The target was a DUF2283 domain-containing protein from Oscillatoriales.

Target sequence: MEITVDNAVDAAYIRLSSSEIVDSETVSDDIIFDYDKDDRVIGVEVLRFSRQQLDNLLKTIPFESESQKSELINLWNFKRAIA

Starting antibody Fv, numbered sequentially along each chain: VH: EVQLVQSGAEVKKPGASVKVSCKASGYTFTDIGLYWVRQAPGQGLEWIGEIIPEEGEINFNEKFKSRATLTVDTSTSTAYLELSSLRSEDTAVYYCARHGFRMYWGQGTLVTVSS VL: DIQMTQSPSSLSASVGDRVTITCKASQNIDEFLAWFQQKPGKAPKGLIRSFFPANSGVPSRFSGSGSGTDFTLTISSLQPEDFATYYCQQYYNTPRTFGQGTKVEIK

Structure prediction before any mutation:
Amino acid sequence: MEITVDNAVDAAYIRLSSSEIVDSETVSDDIIFDYDKDDRVIGVEVLRFSRQQLDNLLKTIPFESESQKSELINLWNFKRAIA
Amino acid sequence: EVQLVQSGAEVKKPGASVKVSCKASGYTFTDIGLYWVRQAPGQGLEWIGEIIPEEGEINFNEKFKSRATLTVDTSTSTAYLELSSLRSEDTAVYYCARHGFRMYWGQGTLVTVSS
Amino acid sequence: DIQMTQSPSSLSASVGDRVTITCKASQNIDEFLAWFQQKPGKAPKGLIRSFFPANSGVPSRFSGSGSGTDFTLTISSLQPEDFATYYCQQYYNTPRTFGQGTKVEIK
């Protein structure tokens, strides 16, 4: 899992897996999901990154495991600390 | 989903101004900025500038700073590039593009400057 | 301003070849590099942002690598539809700047 942040435009991308993106859906105002061919969420575009609450993001993402969720928590907190 | 639809081609004389529009849909327009790029015939891509709607922050390529104006109309979700004091070397296709990690571009607007 | 220098300026390759295009920044840009594909008469299309697919439908044969000042776009098995011009762009600072482009022709 990787998180990339563009602080200049206040956006982030969360790469959940390396699968090909076949479709995308805006699931809330600032959260866009990228899906693979099996309708798994494989990436998340986040607008207004500085304003996003981690708890809301954790409720929104359909994690495949607790370890995936824990990895996001650690990476998110790191990226927010250095933003 | 996300779409950027630009205004039609324009023909201008040297010294005139042009205003290109870019109508956005499929996302919350005020939550991320737009940038403008141009491409002269047979040439590469040249970044003109950007506008960040929430803060109203504008950053320019220094080359265009004195002649370019970037604005938005949030009620119509439309961004504008105005380029004044046109010269023949301003002949190009002008593109708008959304910031963010998913990369969305308008279809382009050909501006031709000839006497 | 950060200058972006691509090499080669053009290349020809056969279907199935591994193709690499390099992009060098005049200063450190960390990971903040994007790759675009442009077909004749079309708007540029994002391929890779940093090292991730930038759009739906970007084939897995496209990958980005590098950091700092030296970056590479790799096409692992060139396909006929990959005929295009490829551009790199830094988004580390303003003004955003593009490489001069690399034209890829299929033999």

None of these antibodies was made or tested, so all structures and binding effects are computed predictions.

## Design 1: Three CDR positions

Lysine in place of heavy-chain Asp31, leucine in place of heavy-chain Gly100 and isoleucine in place of light-chain Phe52 were together predicted to weaken binding greatly. No reliable pose emerged. Asp31 had formed a salt bridge with target Arg48, despite lying near the like-charged Asp30. Gly100 had grazed target Val9, Ala11 and Glu45, while Phe52 had rested against Glu2, Tyr13 and Arg15. No single change could be blamed, and the starting antibody remained the current lead.

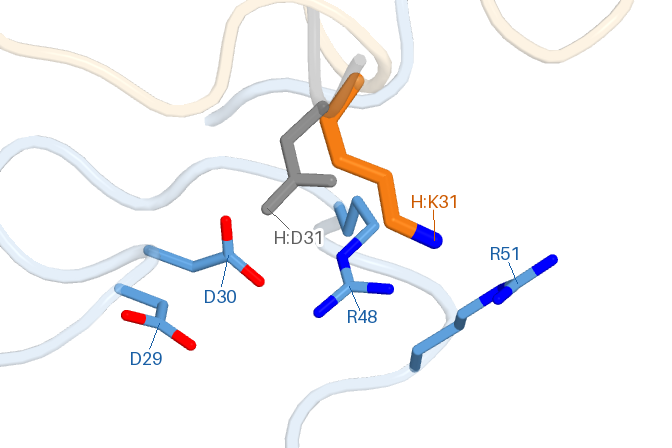
Lysine in place of heavy-chain Asp31, overlaid on the earlier pose near target Asp29, Asp30 and Arg48, with the old side chain gray, the new one orange and the target blue. Only one of the repeated predictions is pictured each time, with dashes for its possible hydrogen bonds; the text follows the consensus of the predictions, so the two can differ.

## Design 2: Light-chain 31

With isoleucine in place of light-chain Glu31, predicted binding was sharply reduced. This CDR-L1 glutamate had only brushed target Thr4, and the variant could not be placed reliably. So slight a contact did not explain the loss.

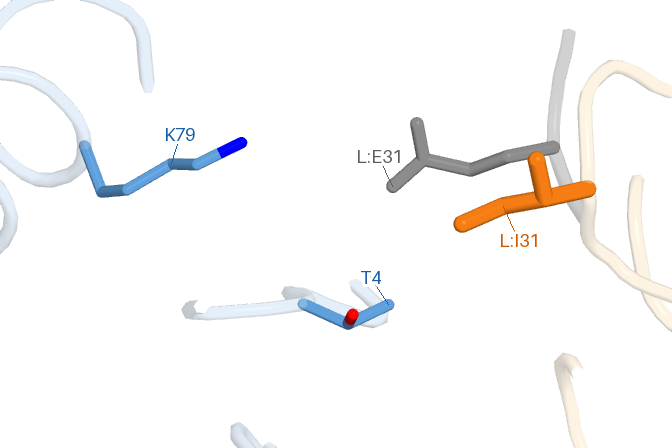
Isoleucine in place of light-chain Glu31, with target Thr4 and Lys79.

## Design 3: Light-chain 52

Lysine in place of light-chain Phe52 was predicted to weaken binding. The CDR-L2 ring had lain against target Glu2, Tyr13 and Arg15, and the variant's pose was uncertain. Lysine might have paired with Glu2, but a positive charge beside Arg15 may have cost more.

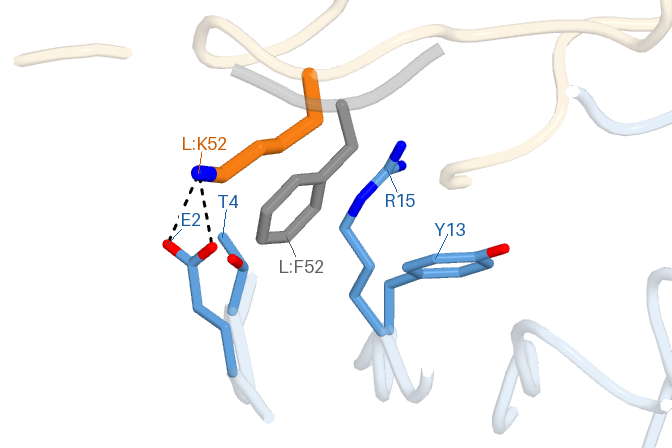
Lysine in place of light-chain Phe52, with target Glu2, Tyr13 and Arg15.

## Design 4: Both third CDRs

Glutamate in place of heavy-chain Gly100, with glutamine in place of light-chain Tyr91, was predicted to be very damaging. No dependable complex resulted. The glutamate may have crowded target Val9 and Ala11 or repelled Glu45, while the glutamine removed a ring that had leaned on target Asp6. Either could have been responsible.

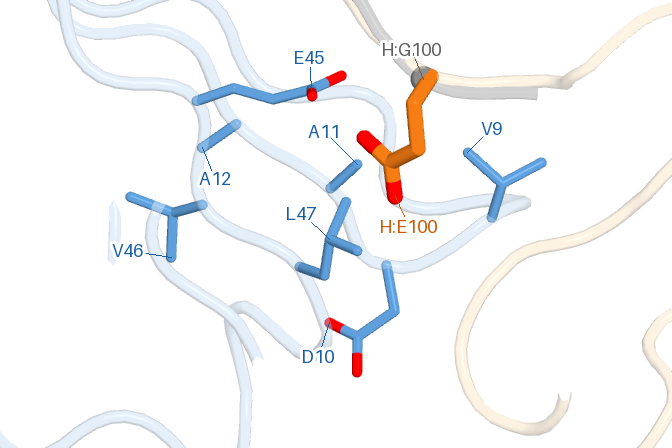
Glutamate in place of heavy-chain Gly100, overlaid on the earlier pose near target Val9, Ala11 and Glu45.

## Design 5: Heavy-chain 101, light-chain 50

Predicted binding was greatly reduced by isoleucine in place of heavy-chain Phe101 together with arginine in place of light-chain Ser50. Phe101 had covered target Thr4, Val5, Asp6, Ala11, Ala12 and Tyr13, whereas Ser50 had just reached Thr4. A branched side chain may have fitted that strand surface less well than a flat ring, but the paired changes and unreliable pose left this unsettled.

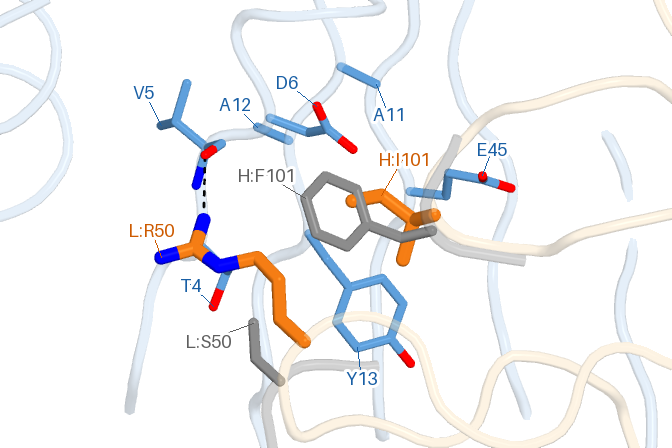
Isoleucine in place of heavy-chain Phe101 and arginine in place of light-chain Ser50, with target Thr4, Asp6, Ala11 and Tyr13.

## Design 6: Heavy-chain 102

Histidine in place of heavy-chain Arg102 was predicted to strengthen binding, and this design became the current lead. The CDR-H3 arginine had made a salt bridge with target Asp34 and hydrogen bonds with Ser24 and Glu45. Histidine gave up the salt bridge and the Ser24 bond, but hydrogen-bonded to both Asp34 and Glu45 and added contact with target Ile32. A compact polar ring apparently suited this mix of acidic and hydrophobic neighbours. Elsewhere, light-chain Ser60 gained hydrogen bonds to target Glu20.

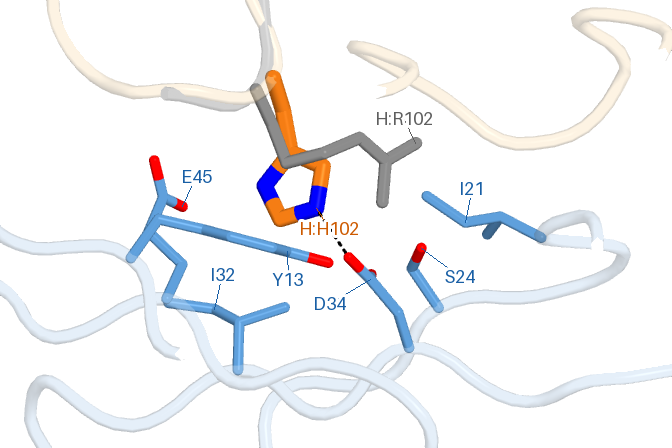
Histidine in place of heavy-chain Arg102, with target Ser24, Ile32, Asp34 and Glu45.

## Design 7: Heavy-chain 54 and 100, light-chain 52

Aspartate in place of heavy-chain Glu54, alanine in place of heavy-chain Gly100 and serine in place of light-chain Phe52 were jointly predicted to weaken binding severely. The complex was left undefined. Aspartate may have been too short to keep the salt bridge from Glu54 to target Arg51. However, alanine also added bulk near target Glu45, and serine removed the ring beside Tyr13 and Arg15, so the cause was unclear.

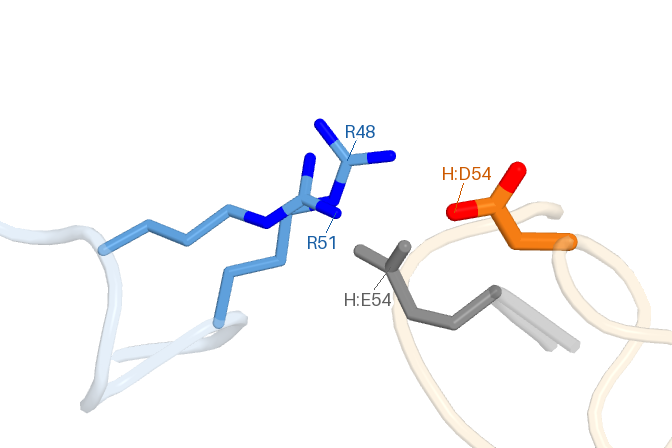
Aspartate in place of heavy-chain Glu54, overlaid on the earlier pose near target Arg48 and Arg51.

## Design 8: Heavy-chain 54, light-chain 32 and 56

Methionine in place of heavy-chain Glu54, tryptophan in place of light-chain Phe32 and phenylalanine in place of light-chain Ser56 left predicted binding much reduced. Methionine could not form the salt bridge to target Arg51. The other changes enlarged residues that had skimmed target Val5 and nestled against Ile21, Val22 and Asp23, respectively. Crowding was plausible, but there was no trustworthy pose to show it.

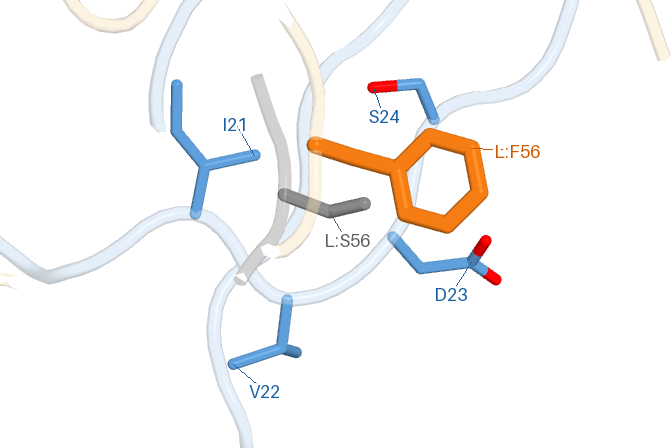
Phenylalanine in place of light-chain Ser56, with target Ile21, Val22 and Asp23.

## Design 9: Heavy-chain 32

Valine in place of heavy-chain Ile32 was predicted to be highly damaging. The CDR-H1 isoleucine had made a hydrophobic contact with target Leu47, and the variant had no settled pose. Being one carbon shorter, valine may have fallen short of the leucine, although the loss was large for so small a change.

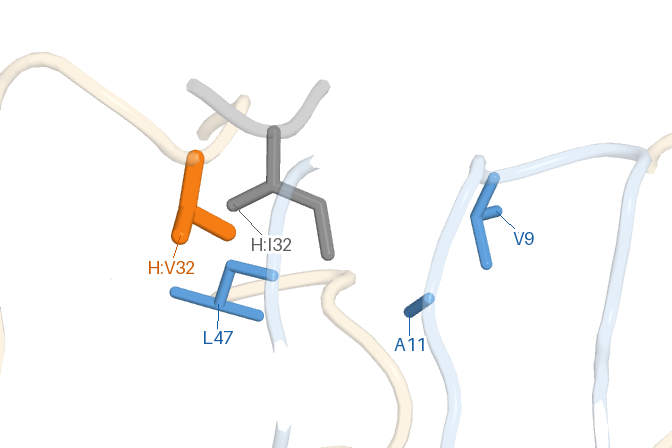
Valine in place of heavy-chain Ile32, with target Val9, Ala11 and Leu47.

## Design 10: Light-chain 52

Predicted binding improved with asparagine in place of light-chain Phe52, making this the current lead. Asparagine lost the ring's contact with target Glu2, but stayed against Tyr13 and hydrogen-bonded to Arg15. A neutral amide can accept a hydrogen bond from arginine, which neither phenylalanine nor the earlier lysine could do with its side chain. That apparently outweighed a few losses elsewhere, including a backbone hydrogen bond from heavy-chain Gly26 to target Thr26.

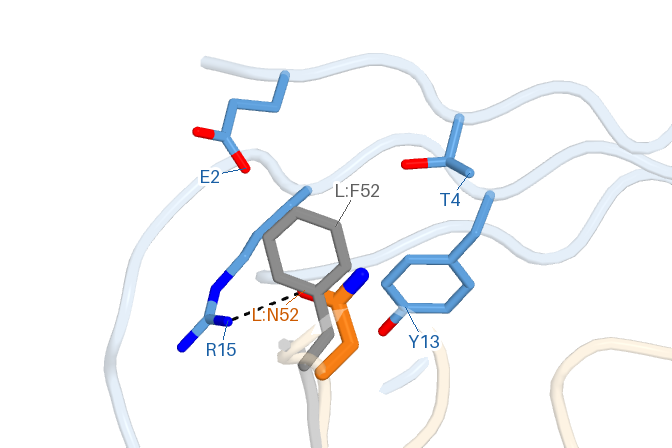
Asparagine in place of light-chain Phe52, with target Glu2, Tyr13 and Arg15.

## Design 11: Heavy-chain 28 and 31, light-chain 51

Asparagine in place of heavy-chain Thr28, arginine in place of heavy-chain Asp31 and tryptophan in place of light-chain Phe51 were together predicted to be advantageous. All three entered the current lead.

Asn28 hydrogen-bonded to target Asp29, which threonine had hardly reached. Arg31 traded the salt bridge with target Arg48 for bridges to Asp29 and Asp30, so its charge matched that acidic loop at the price of sitting near Arg48. Trp51 kept a backbone hydrogen bond to target Arg15 and added contact with Glu2. The CDR-H1 pairing offered a plausible explanation, but no change was isolated.

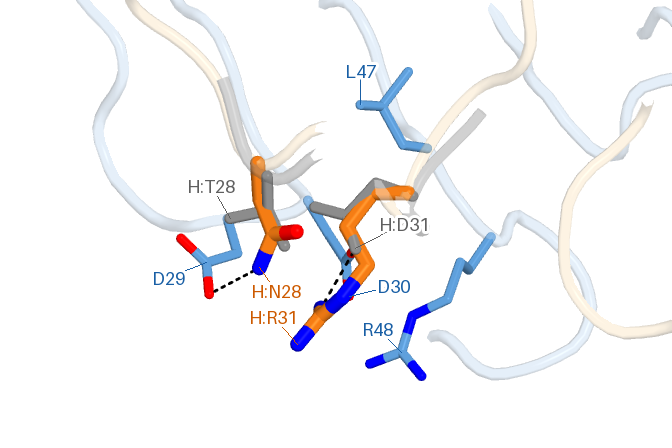
Arginine in place of heavy-chain Asp31 and asparagine in place of heavy-chain Thr28, with target Asp29, Asp30 and Arg48.

## Design 12: Heavy-chain 98

Glutamate in place of heavy-chain Arg98 was predicted to weaken binding drastically. The arginine had formed a salt bridge with target Glu45. Reversing its charge presumably turned attraction into repulsion, and no convincing pose remained.

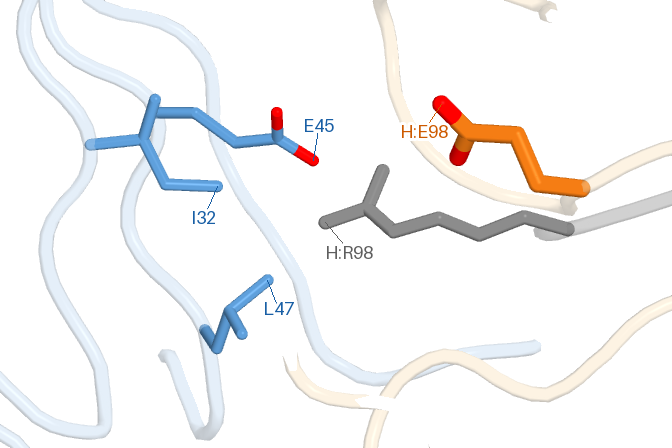
Glutamate in place of heavy-chain Arg98, with target Ile32, Glu45 and Leu47.

## Design 13: Heavy-chain 53, light-chain 51

With tryptophan in place of heavy-chain Pro53 and phenylalanine in place of light-chain Trp51, predicted binding improved, and the design became the current lead. Neither residue at position 53, in CDR-H2, touched the target consistently. The restored Phe51 kept the backbone bond to target Arg15 but lost contact with Glu2, which now lay near the like-charged light-chain Glu31. These contacts did not account for the gain.

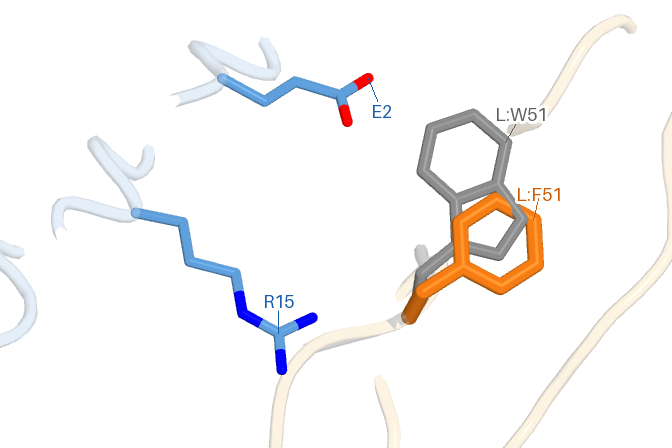
Phenylalanine in place of light-chain Trp51, with target Glu2 and Arg15.

## Design 14: Heavy-chain 101

Tyrosine in place of heavy-chain Phe101 was predicted to be severely damaging. It kept the contact with target Tyr13 and the backbone bond to Glu45, which it also leaned on, but lost Thr4, Asp6, Ala11 and Ala12. Heavy-chain Ile32 also parted from target Val9, and heavy-chain His102 from target Ile32. The site probably had no room for the added hydroxyl, forcing the ring to shift.

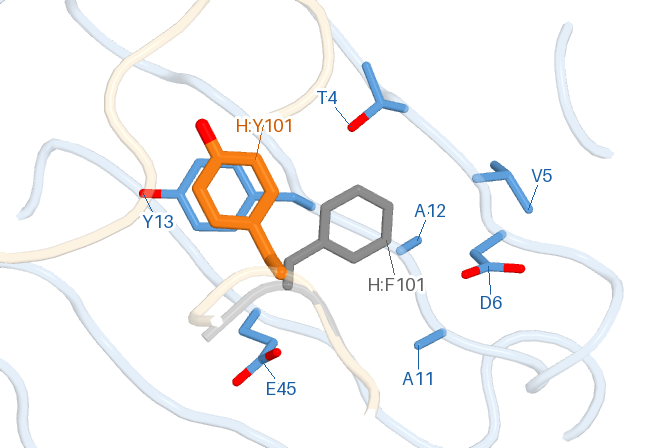
Tyrosine in place of heavy-chain Phe101, with target Thr4, Asp6, Ala11, Ala12 and Tyr13.

## Design 15: Light-chain 50

On its own, arginine in place of light-chain Ser50 reduced predicted binding. Where serine had only grazed target Thr4, arginine lay against it, hydrogen-bonded to it and formed a salt bridge with Glu2. The contacts looked better and so did not explain the outcome, a reminder that an added salt bridge need not be a net gain.

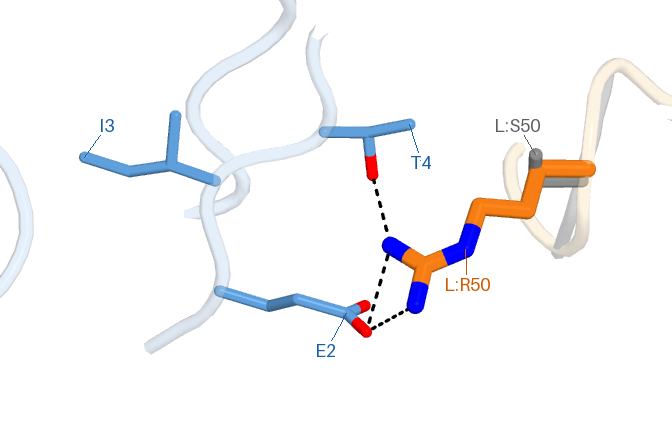
Arginine in place of light-chain Ser50, with target Glu2, Ile3 and Thr4.

## Design 16: Heavy-chain 100

Methionine in place of heavy-chain Gly100 was predicted to weaken binding greatly. Glycine had sat lightly against target Ala11 and Glu45. Methionine reached target Val9, but heavy-chain Ile32 lost its own contact there, and heavy-chain Arg31 lost its salt bridge to target Asp29. The side chain may have displaced CDR-H1. The earlier leucine, glutamate and alanine designs also fitted a need for glycine, though each carried other changes.

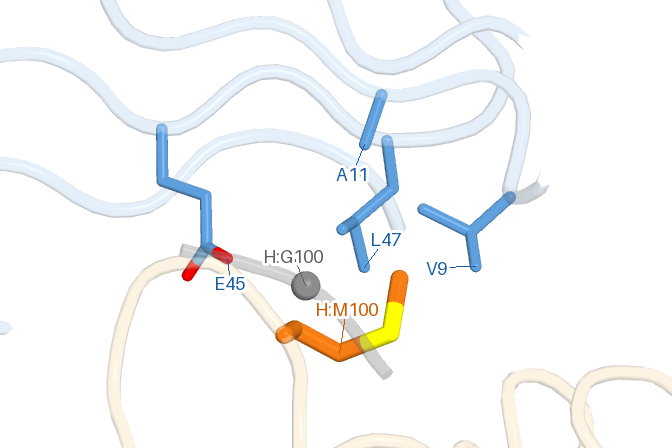
Methionine in place of heavy-chain Gly100, with target Val9, Ala11 and Glu45.

## Design 17: Light-chain 32 and 96

Asparagine in place of light-chain Phe32 and tyrosine in place of light-chain Arg96 left predicted binding essentially unchanged. Asn32 dropped the contact with target Thr4, and Tyr96 exchanged a salt bridge with Asp6 for a faint touch on Ala8. Those interactions seemed dispensable, at least in this combination. Neither change was carried forward.

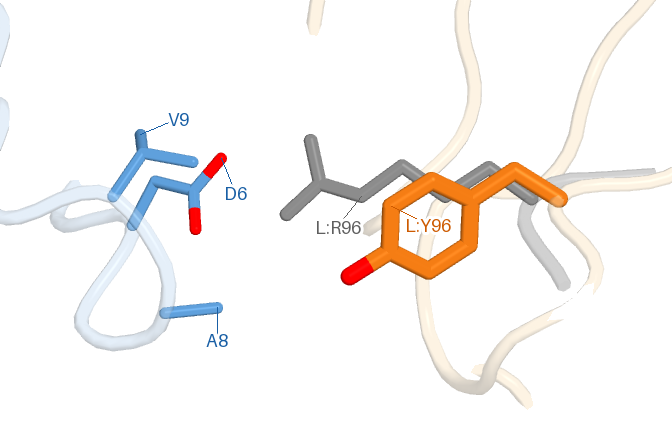
Tyrosine in place of light-chain Arg96, with target Asp6, Ala8 and Val9.

## The overall best and what the target favored

Design 13 was the best, with a confidently modelled interface and much stronger predicted binding than the start. It carried heavy-chain Asn28, Arg31, Trp53 and His102, plus light-chain Asn52.

Final sequence: VH: EVQLVQSGAEVKKPGASVKVSCKASGYNFTRIGLYWVRQAPGQGLEWIGEIIWEEGEINFNEKFKSRATLTVDTSTSTAYLELSSLRSEDTAVYYCARHGFHMYWGQGTLVTVSS VL: DIQMTQSPSSLSASVGDRVTITCKASQNIDEFLAWFQQKPGKAPKGLIRSFNPANSGVPSRFSGSGSGTDFTLTISSLQPEDFATYYCQQYYNTPRTFGQGTKVEIK

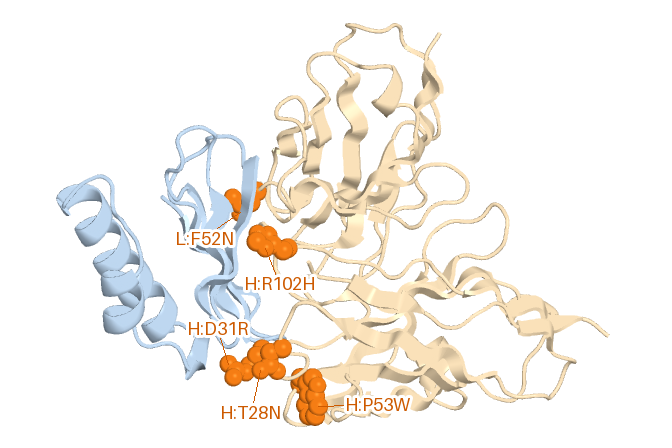
The final complex, with the target pale blue, the antibody pale orange and side chains that differ from the start as orange spheres.

The predictions favored an interface centred on heavy-chain CDR-H3: a positive Arg98 facing target Glu45, glycine at 100, a plain phenyl ring at 101 over Thr4, Asp6 and Ala11 to Tyr13, and a compact polar histidine at 102 beside Ile32, Asp34 and Glu45.

Around that core, they favored the full length of heavy-chain Ile32 against target Val9 and Leu47, and a neutral amide at light-chain 52 for target Arg15. Heavy-chain Asn28 and Arg31 suited the target's acidic Asp29 and Asp30, although their support came only from a combined design. Light-chain Arg49 and Tyr91 met target Asp6, and light-chain Ser56 lay along Ile21 to Asp23, but none was changed alone.

The predictions argued against negative charge at heavy-chain 98, bulk at 100, a hydroxyl on the ring at 101 and a shorter side chain at 32. On the light chain, they disfavored isoleucine at 31 and positive side chains at 50 or 52, even with the target's acidic Glu2 nearby.